# Antibody variants against an ArsR family transcriptional regulator

Target, an ArsR family transcriptional regulator: MLKRPVGGQRLEILEWLRDPAAHFPPQRHGDPVEDGVTAAAVAAKLGVPLAVATTHLGLLAGIGAVRTKKIRWRTFYRPDEVRIAEVARMFEKGW

Starting Fv, with heavy (HC) and light (LC) chains each numbered sequentially: VH: EVTLKESGPALVKPTQTLTLTCTFSGFSLTLAGIAVGWIRQPPGKALEWLANIFSSDDKNYNPSLKNRLTISKDTSKNQVVLTMTNMDPVDTATYYCARSDESVFGVWGQGTMVTVSS VL: DIQMTQSPSSLSASVGDRVTITCLASEDIYGELAWYQQKPGKAPKLLIYAADVLQSGVPSRFSGSGSGTDYTLTISSLQPEDFATYYCQQNYSDALTFGGGTKVEIK

Here is the predicted structure of the unmutated complex.
Amino acid sequence: MLKRPVGGQRLEILEWLRDPAAHFPPQRHGDPVEDGVTAAAVAAKLGVPLAVATTHLGLLAGIGAVRTKKIRWRTFYRPDEVRIAEVARMFEKGW
Amino acid sequence: EVTLKESGPALVKPTQTLTLTCTFSGFSLTLAGIAVGWIRQPPGKALEWLANIFSSDDKNYNPSLKNRLTISKDTSKNQVVLTMTNMDPVDTATYYCARSDESVFGVWGQGTMVTVSS
Amino acid sequence: DIQMTQSPSSLSASVGDRVTITCLASEDIYGELAWYQQKPGKAPKLLIYAADVLQSGVPSRFSGSGSGTDYTLTISSLQPEDFATYYCQQNYSDALTFGGGTKVEIK
Repeated sequence: MLKRPVGGQRLEILEWLRDPAAHFPPQRHGDPVEDGVTAAAVAAKLGVPLAVATTHLGLLAGIGAVRTKKIRWRTFYRPDEVRIAEVARMFEKGW
Repeated sequence: EVTLKESGPALVKPTQTLTLTCTFSGFSLTLAGIAVGWIRQPPGKALEWLANIFSSDDKNYNPSLKNRLTISKDTSKNQVVLTMTNMDPVDTATYYCARSDESVFGVWGQGTMVTVSS
Repeated sequence: DIQMTQSPSSLSASVGDRVTITCLASEDIYGELAWYQQKPGKAPKLLIYAADVLQSGVPSRFSGSGSGTDYTLTISSLQPEDFATYYCQQNYSDALTFGGGTKVEIK
């Protein structure tokens, strides 16, 4: 299977985070819907090293498409639906 | 590509303070969820975790060593610094820095050997 | 602190053998366990995290299993390059701890 473009992987992550119950197994820590999804779960689903998944999620958080919640030392990632809509409109208009 | 490299003295005398620097590339310690940790290994013995520092500047220390350890970062230099006070010959070990993601160490430096001897 | 007890401490096996290494936690760690491989003179390499998730690029002959306090690393068909020491590590608590290691020697 050919590797997906880096931008394509981040878009896939956003789709999955918007419906985490459909895309990720139950988590042992934190609720995927209420708290968000872990980088480990994203790495497993993408088939990439854990560090690559964390980098994607951190970059998405940096542009505001993803919100983070830290419980102890674990970081959970959930979508910011308003910001995702803004980003999608930007890409549609200013490609 | 993510890489990390440890630097510091190879020889330290008992009671002195050890300062180790981890210089990394291929990532910045500014993104949420990323941390750098230190792990040591005495010759022929098991791995022992020392400390983690997160991009948020939160820090975790090994409880048995926490009063001897200080971890800090300089994000502009891509560096993490570990200081360990009151060194003893039992602290002789290889010291590793590693990138931590969810407190799992996916990328390690090559390690630096520190000998504590009179 | 959560104590991690690995067994055996060492073993010898032939190429093609199925090898099993166990890691026992002193309390439930809820699958928050990683496995590392370390060859002589080298830094450890992550093999498995979250008890059973294979790190990308690791050969499929490696697998992890377990729950609660009992965890297992399995090498389904031992290869000559698998000569190494293996460590488990729990990441459930704030105080990260490693097992004592299992040295695997190839006959």

The structures here are computed models, so every effect on binding is a prediction rather than a measurement.

## 1. LC D94M

The LC D94M mutant, in CDR-L3, is predicted to bind about as well as the starting design, which remains the current lead. Aspartate and methionine both rest against target W73, suggesting that this contact neither needs the charge nor profits from a more hydrophobic chain.

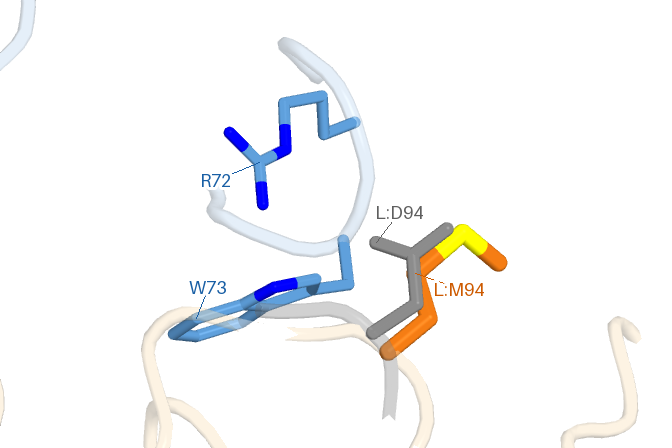
LC D94M beside target R72 and W73, with the old side chain gray, the new one orange and target residues blue. Each close-up shows one of several predicted models, with close polar atoms joined by dashes; a bond that most other predictions lack is treated as absent in the text.

## 2. LC E32Q

LC E32Q, in CDR-L1, leaves predicted binding essentially unchanged and is not kept. The glutamate lies against target H29 and R74 and forms a salt bridge with the arginine. Glutamine keeps both neighbors and hydrogen-bonds to R74 instead, apparently an adequate substitute.

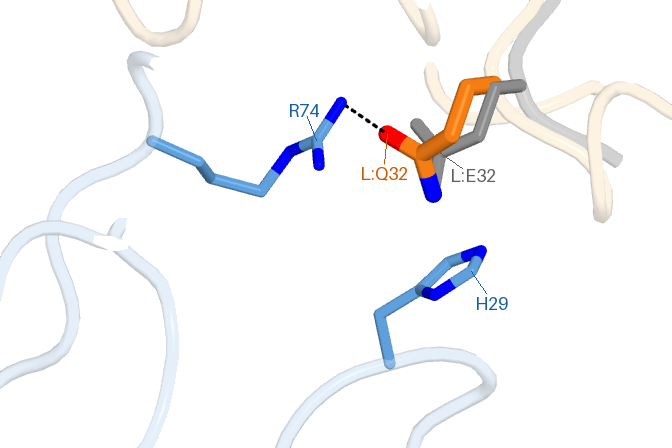
LC E32Q with target H29 and R74.

## 3. LC Y92R

With LC Y92R in CDR-L3, the antibody is expected to be neither a stronger nor a weaker binder, so tyrosine stays. It contacts target H29 while its backbone hydrogen-bonds to target R72 and R74. Arginine trades these interactions for a hydrogen bond to H29; the contacts alone do not explain why the exchange comes out even.

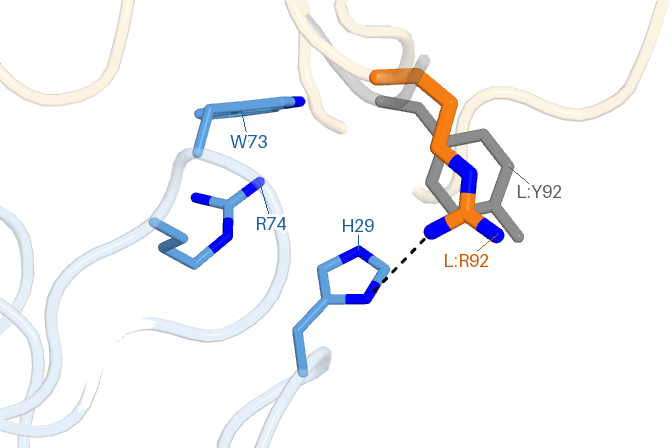
LC Y92R with target H29, W73 and R74.

## 4. HC E102L

HC E102L, in CDR-H3, gives a poorer predicted binder and is dropped. The glutamate sits against target A39 and accepts hydrogen bonds from the backbone of A39 and A40. A leucine side chain cannot do that, which may account for the loss, although the mutant's pose is too uncertain to describe new contacts.

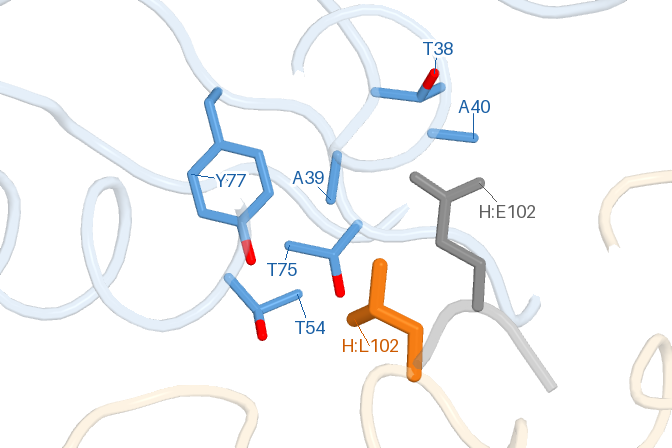
HC E102L among target T38, A39, A40, T54, T75 and Y77.

## 5. HC S103G

The CDR-H3 mutant HC S103G is predicted to bind better and becomes the current lead. Serine and glycine alike only graze target W73, and the differences appear elsewhere. HC W49 and HC N52 now meet W73, and HC F54 meets target K70, while the backbone of LC G31 loses its hydrogen bond to target R28. Glycine's small size and backbone freedom may let the heavy chain settle closer around the tryptophan.

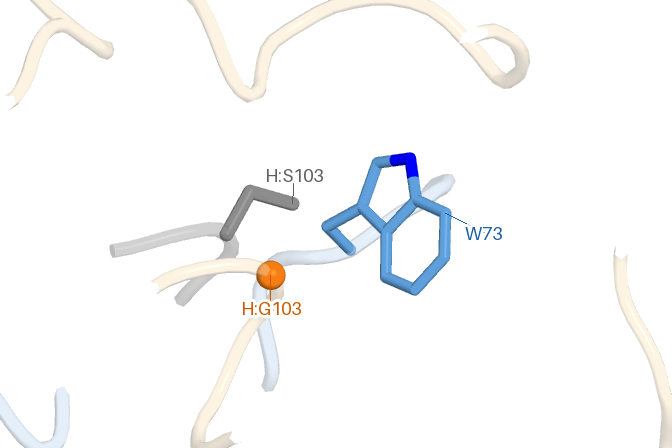
HC S103G beside target W73.

## 6. HC G106L

Adding HC G106L, also in CDR-H3, yields a better predicted binder, and the current lead now carries both replacements. Glycine has no persistent contact here, whereas leucine reaches A51 on a target helix, plausibly burying a small hydrophobic patch.

The surroundings shift too. HC D58 comes to rest against target K70, but HC R99 loses its hydrogen bond to target T55, HC D101 its contact with A51, and HC V104 its contact with target L50.

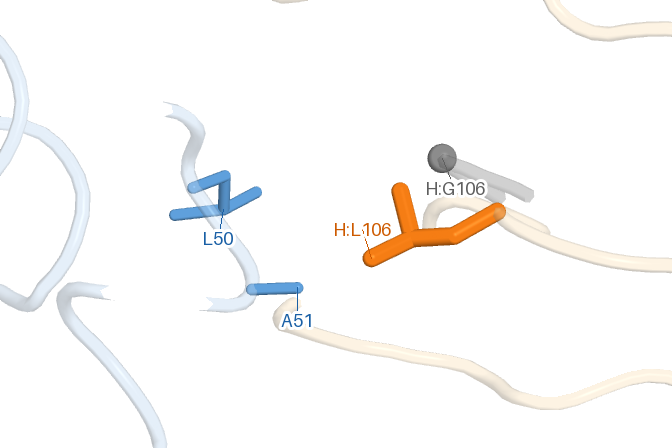
HC G106L with target L50 and A51.

## 7. HC D101G

HC D101G, in CDR-H3, is predicted to bind far worse than the current lead and is discarded. The aspartate fits against target L50 and T54 and hydrogen-bonds to T54; glycine merely brushes L50. HC L31 also loses contact with target T55, and HC I34 with T54, so the aspartate seems to help seat CDR-H1 on the helix as well.

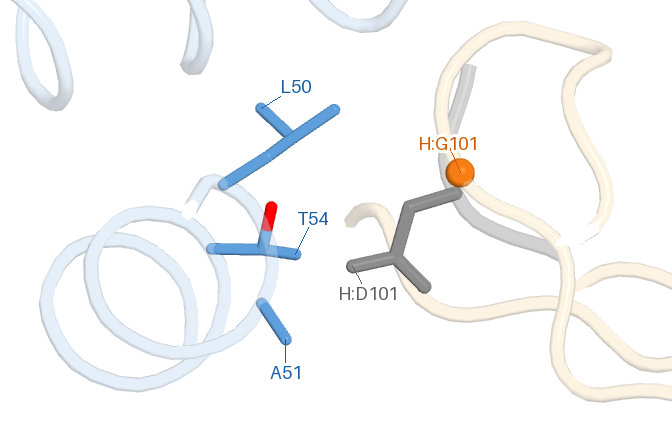
HC D101G with target L50, A51 and T54.

## 8. HC N52Y

The HC N52Y mutant, in CDR-H2, is expected to be a weaker binder, and asparagine is retained. Either residue touches target W73. With tyrosine present, however, HC E102 loses the salt bridge it makes to target R74 in the current lead, while LC E32 gains packing against that arginine. The larger ring may be displacing this stretch of the target.

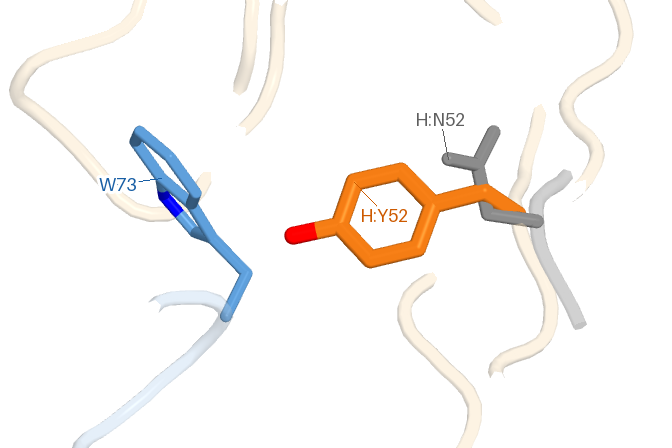
HC N52Y beside target W73.

## 9. HC R99L

HC R99L, at the base of CDR-H3, makes a much poorer predicted binder and is rejected. In the current lead the arginine only skims target A51, T54 and T55, and the mutant cannot be placed reliably. Such light contacts do not explain so large a loss, though a role in supporting the loop is possible.

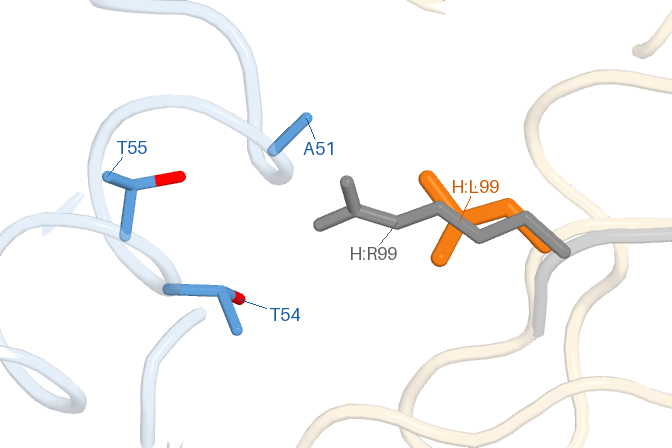
HC R99L with target A51, T54 and T55.

## 10. HC F54R

With HC F54R in CDR-H2, the antibody is predicted to bind worse, so the current lead stands. Phenylalanine lies against target K70 and W73. Arginine keeps only K70 and brings positive charge close to that lysine, a likely source of repulsion.

The backbone hydrogen bond from HC A32 to target Y77 disappears, as does the packing of HC D58 against K70 and of LC Y30 against target H29. New light-chain contacts with target R28, A40 and R74 evidently do not compensate.

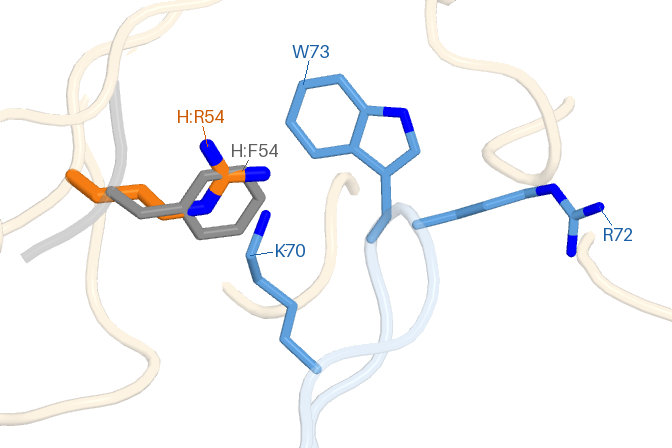
HC F54R with target K70, R72 and W73.

## 11. HC L31W

HC L31W, in CDR-H1, is expected to be a weaker binder and is set aside. Both side chains cover the helical patch of target T55, G58 and L59, so the indole gains no new partner, and LC Y30 loses its contact with target H29. The extra bulk may tilt the antibody a little.

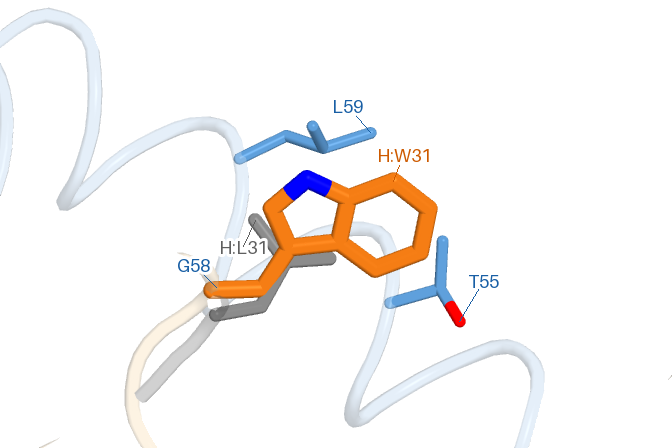
HC L31W with target T55, G58 and L59.

## 12. HC I34L

The CDR-H1 replacement HC I34L gives a poorer predicted binder, and isoleucine stays. Both isomers touch target T54, so the contacts offer no explanation. Perhaps the β-branched shape fits this spot more closely.

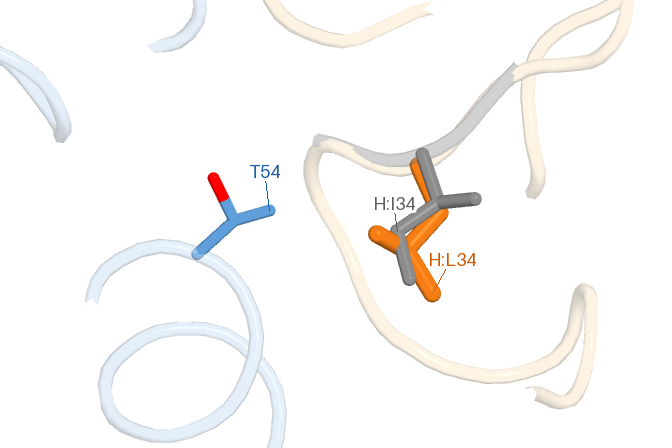
HC I34L beside target T54.

## 13. HC A32Q

HC A32Q, again in CDR-H1, is predicted to bind worse and is not carried forward. Alanine hydrogen-bonds through its backbone to target Y77. Glutamine instead touches and hydrogen-bonds to T68 on a target strand, while HC E102 loses its packing against target R74. Accommodating the longer side chain appears to cost a more useful backbone arrangement.

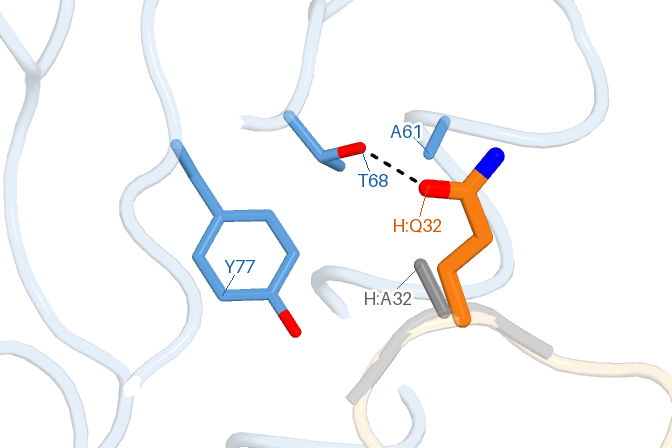
HC A32Q with target A61, T68 and Y77.

## 14. HC D101T

The CDR-H3 mutant HC D101T is expected to be a far weaker binder, leaving the current lead in place. Threonine preserves the packing against target L50 and T54 but lacks the hydrogen bond to T54. HC A32 loses its bond to target Y77 and HC D58 its packing against target K70, although LC Y30 gains a backbone hydrogen bond to target H29. Since glycine and threonine both forfeit the T54 bond, aspartate's polar interaction probably matters more than simply filling the space.

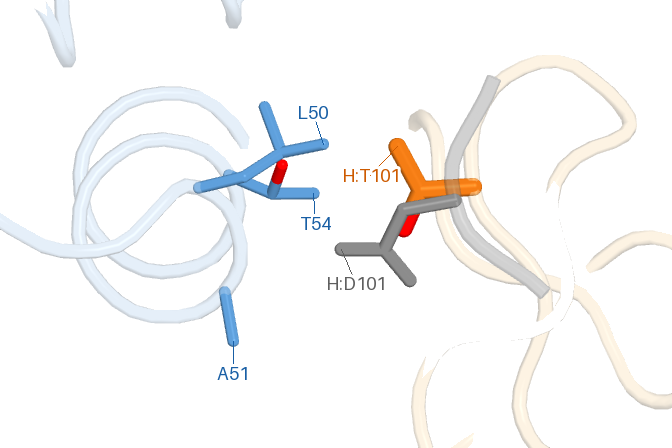
HC D101T with target L50, A51 and T54.

## 15. LC E32D

LC E32D, in CDR-L1, is predicted to bind better and takes over as the current lead. Both acids lie against target H29, hydrogen-bond to it and form a salt bridge with target R74, so the contacts do not reveal the cause. The shorter chain may hold the same partners at a lower cost in flexibility. That would fit the neutral result for the glutamate-sized glutamine, albeit in an earlier background.

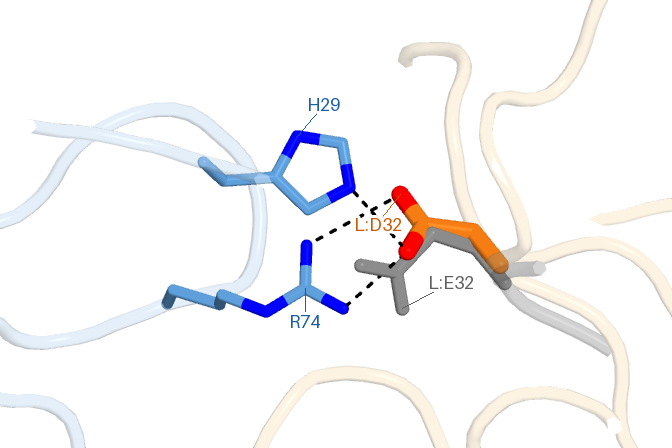
LC E32D with target H29 and R74.

## The final design and what the target favors

The best design of the series combines HC S103G, HC G106L and LC E32D. It is predicted to bind far better than the starting antibody, and its interface is modeled with confidence.

Final sequence: VH: EVTLKESGPALVKPTQTLTLTCTFSGFSLTLAGIAVGWIRQPPGKALEWLANIFSSDDKNYNPSLKNRLTISKDTSKNQVVLTMTNMDPVDTATYYCARSDEGVFLVWGQGTMVTVSS VL: DIQMTQSPSSLSASVGDRVTITCLASEDIYGDLAWYQQKPGKAPKLLIYAADVLQSGVPSRFSGSGSGTDYTLTISSLQPEDFATYYCQQNYSDALTFGGGTKVEIK

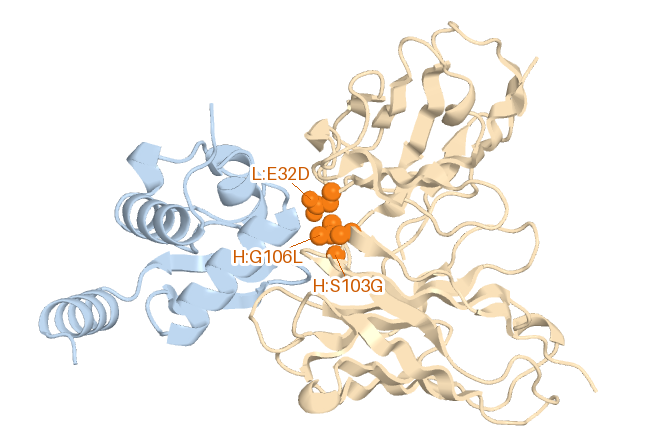
The whole final complex, with the target pale blue, the antibody pale orange and side chains that differ from the start as orange spheres.

Along the target helix from L50 to L59, the predictions favor aliphatic side chains at HC L31, I34 and L106, together with HC D101 hydrogen-bonding to target T54. They also strongly favor arginine over leucine at HC 99, despite its modest contact. Nearby, the small HC A32 offers its backbone to target Y77, and the acidic HC E102 engages both the backbone of target A39 and A40 and the charge of target R74.

Around target K70 and W73, the preferred arrangement has an aromatic HC F54, a compact HC N52 and glycine at HC 103, with HC D58 pairing with the lysine. Facing target H29 and R74, aspartate is the best predicted of the residues tried at LC 32, while LC 92 and LC 94 each tolerate the one replacement tested.

The predictions argue against removing the carboxylates at HC 101 and 102, placing a positive charge beside target K70, adding bulk at HC 31, 32 or 52, or changing the branching at HC 34.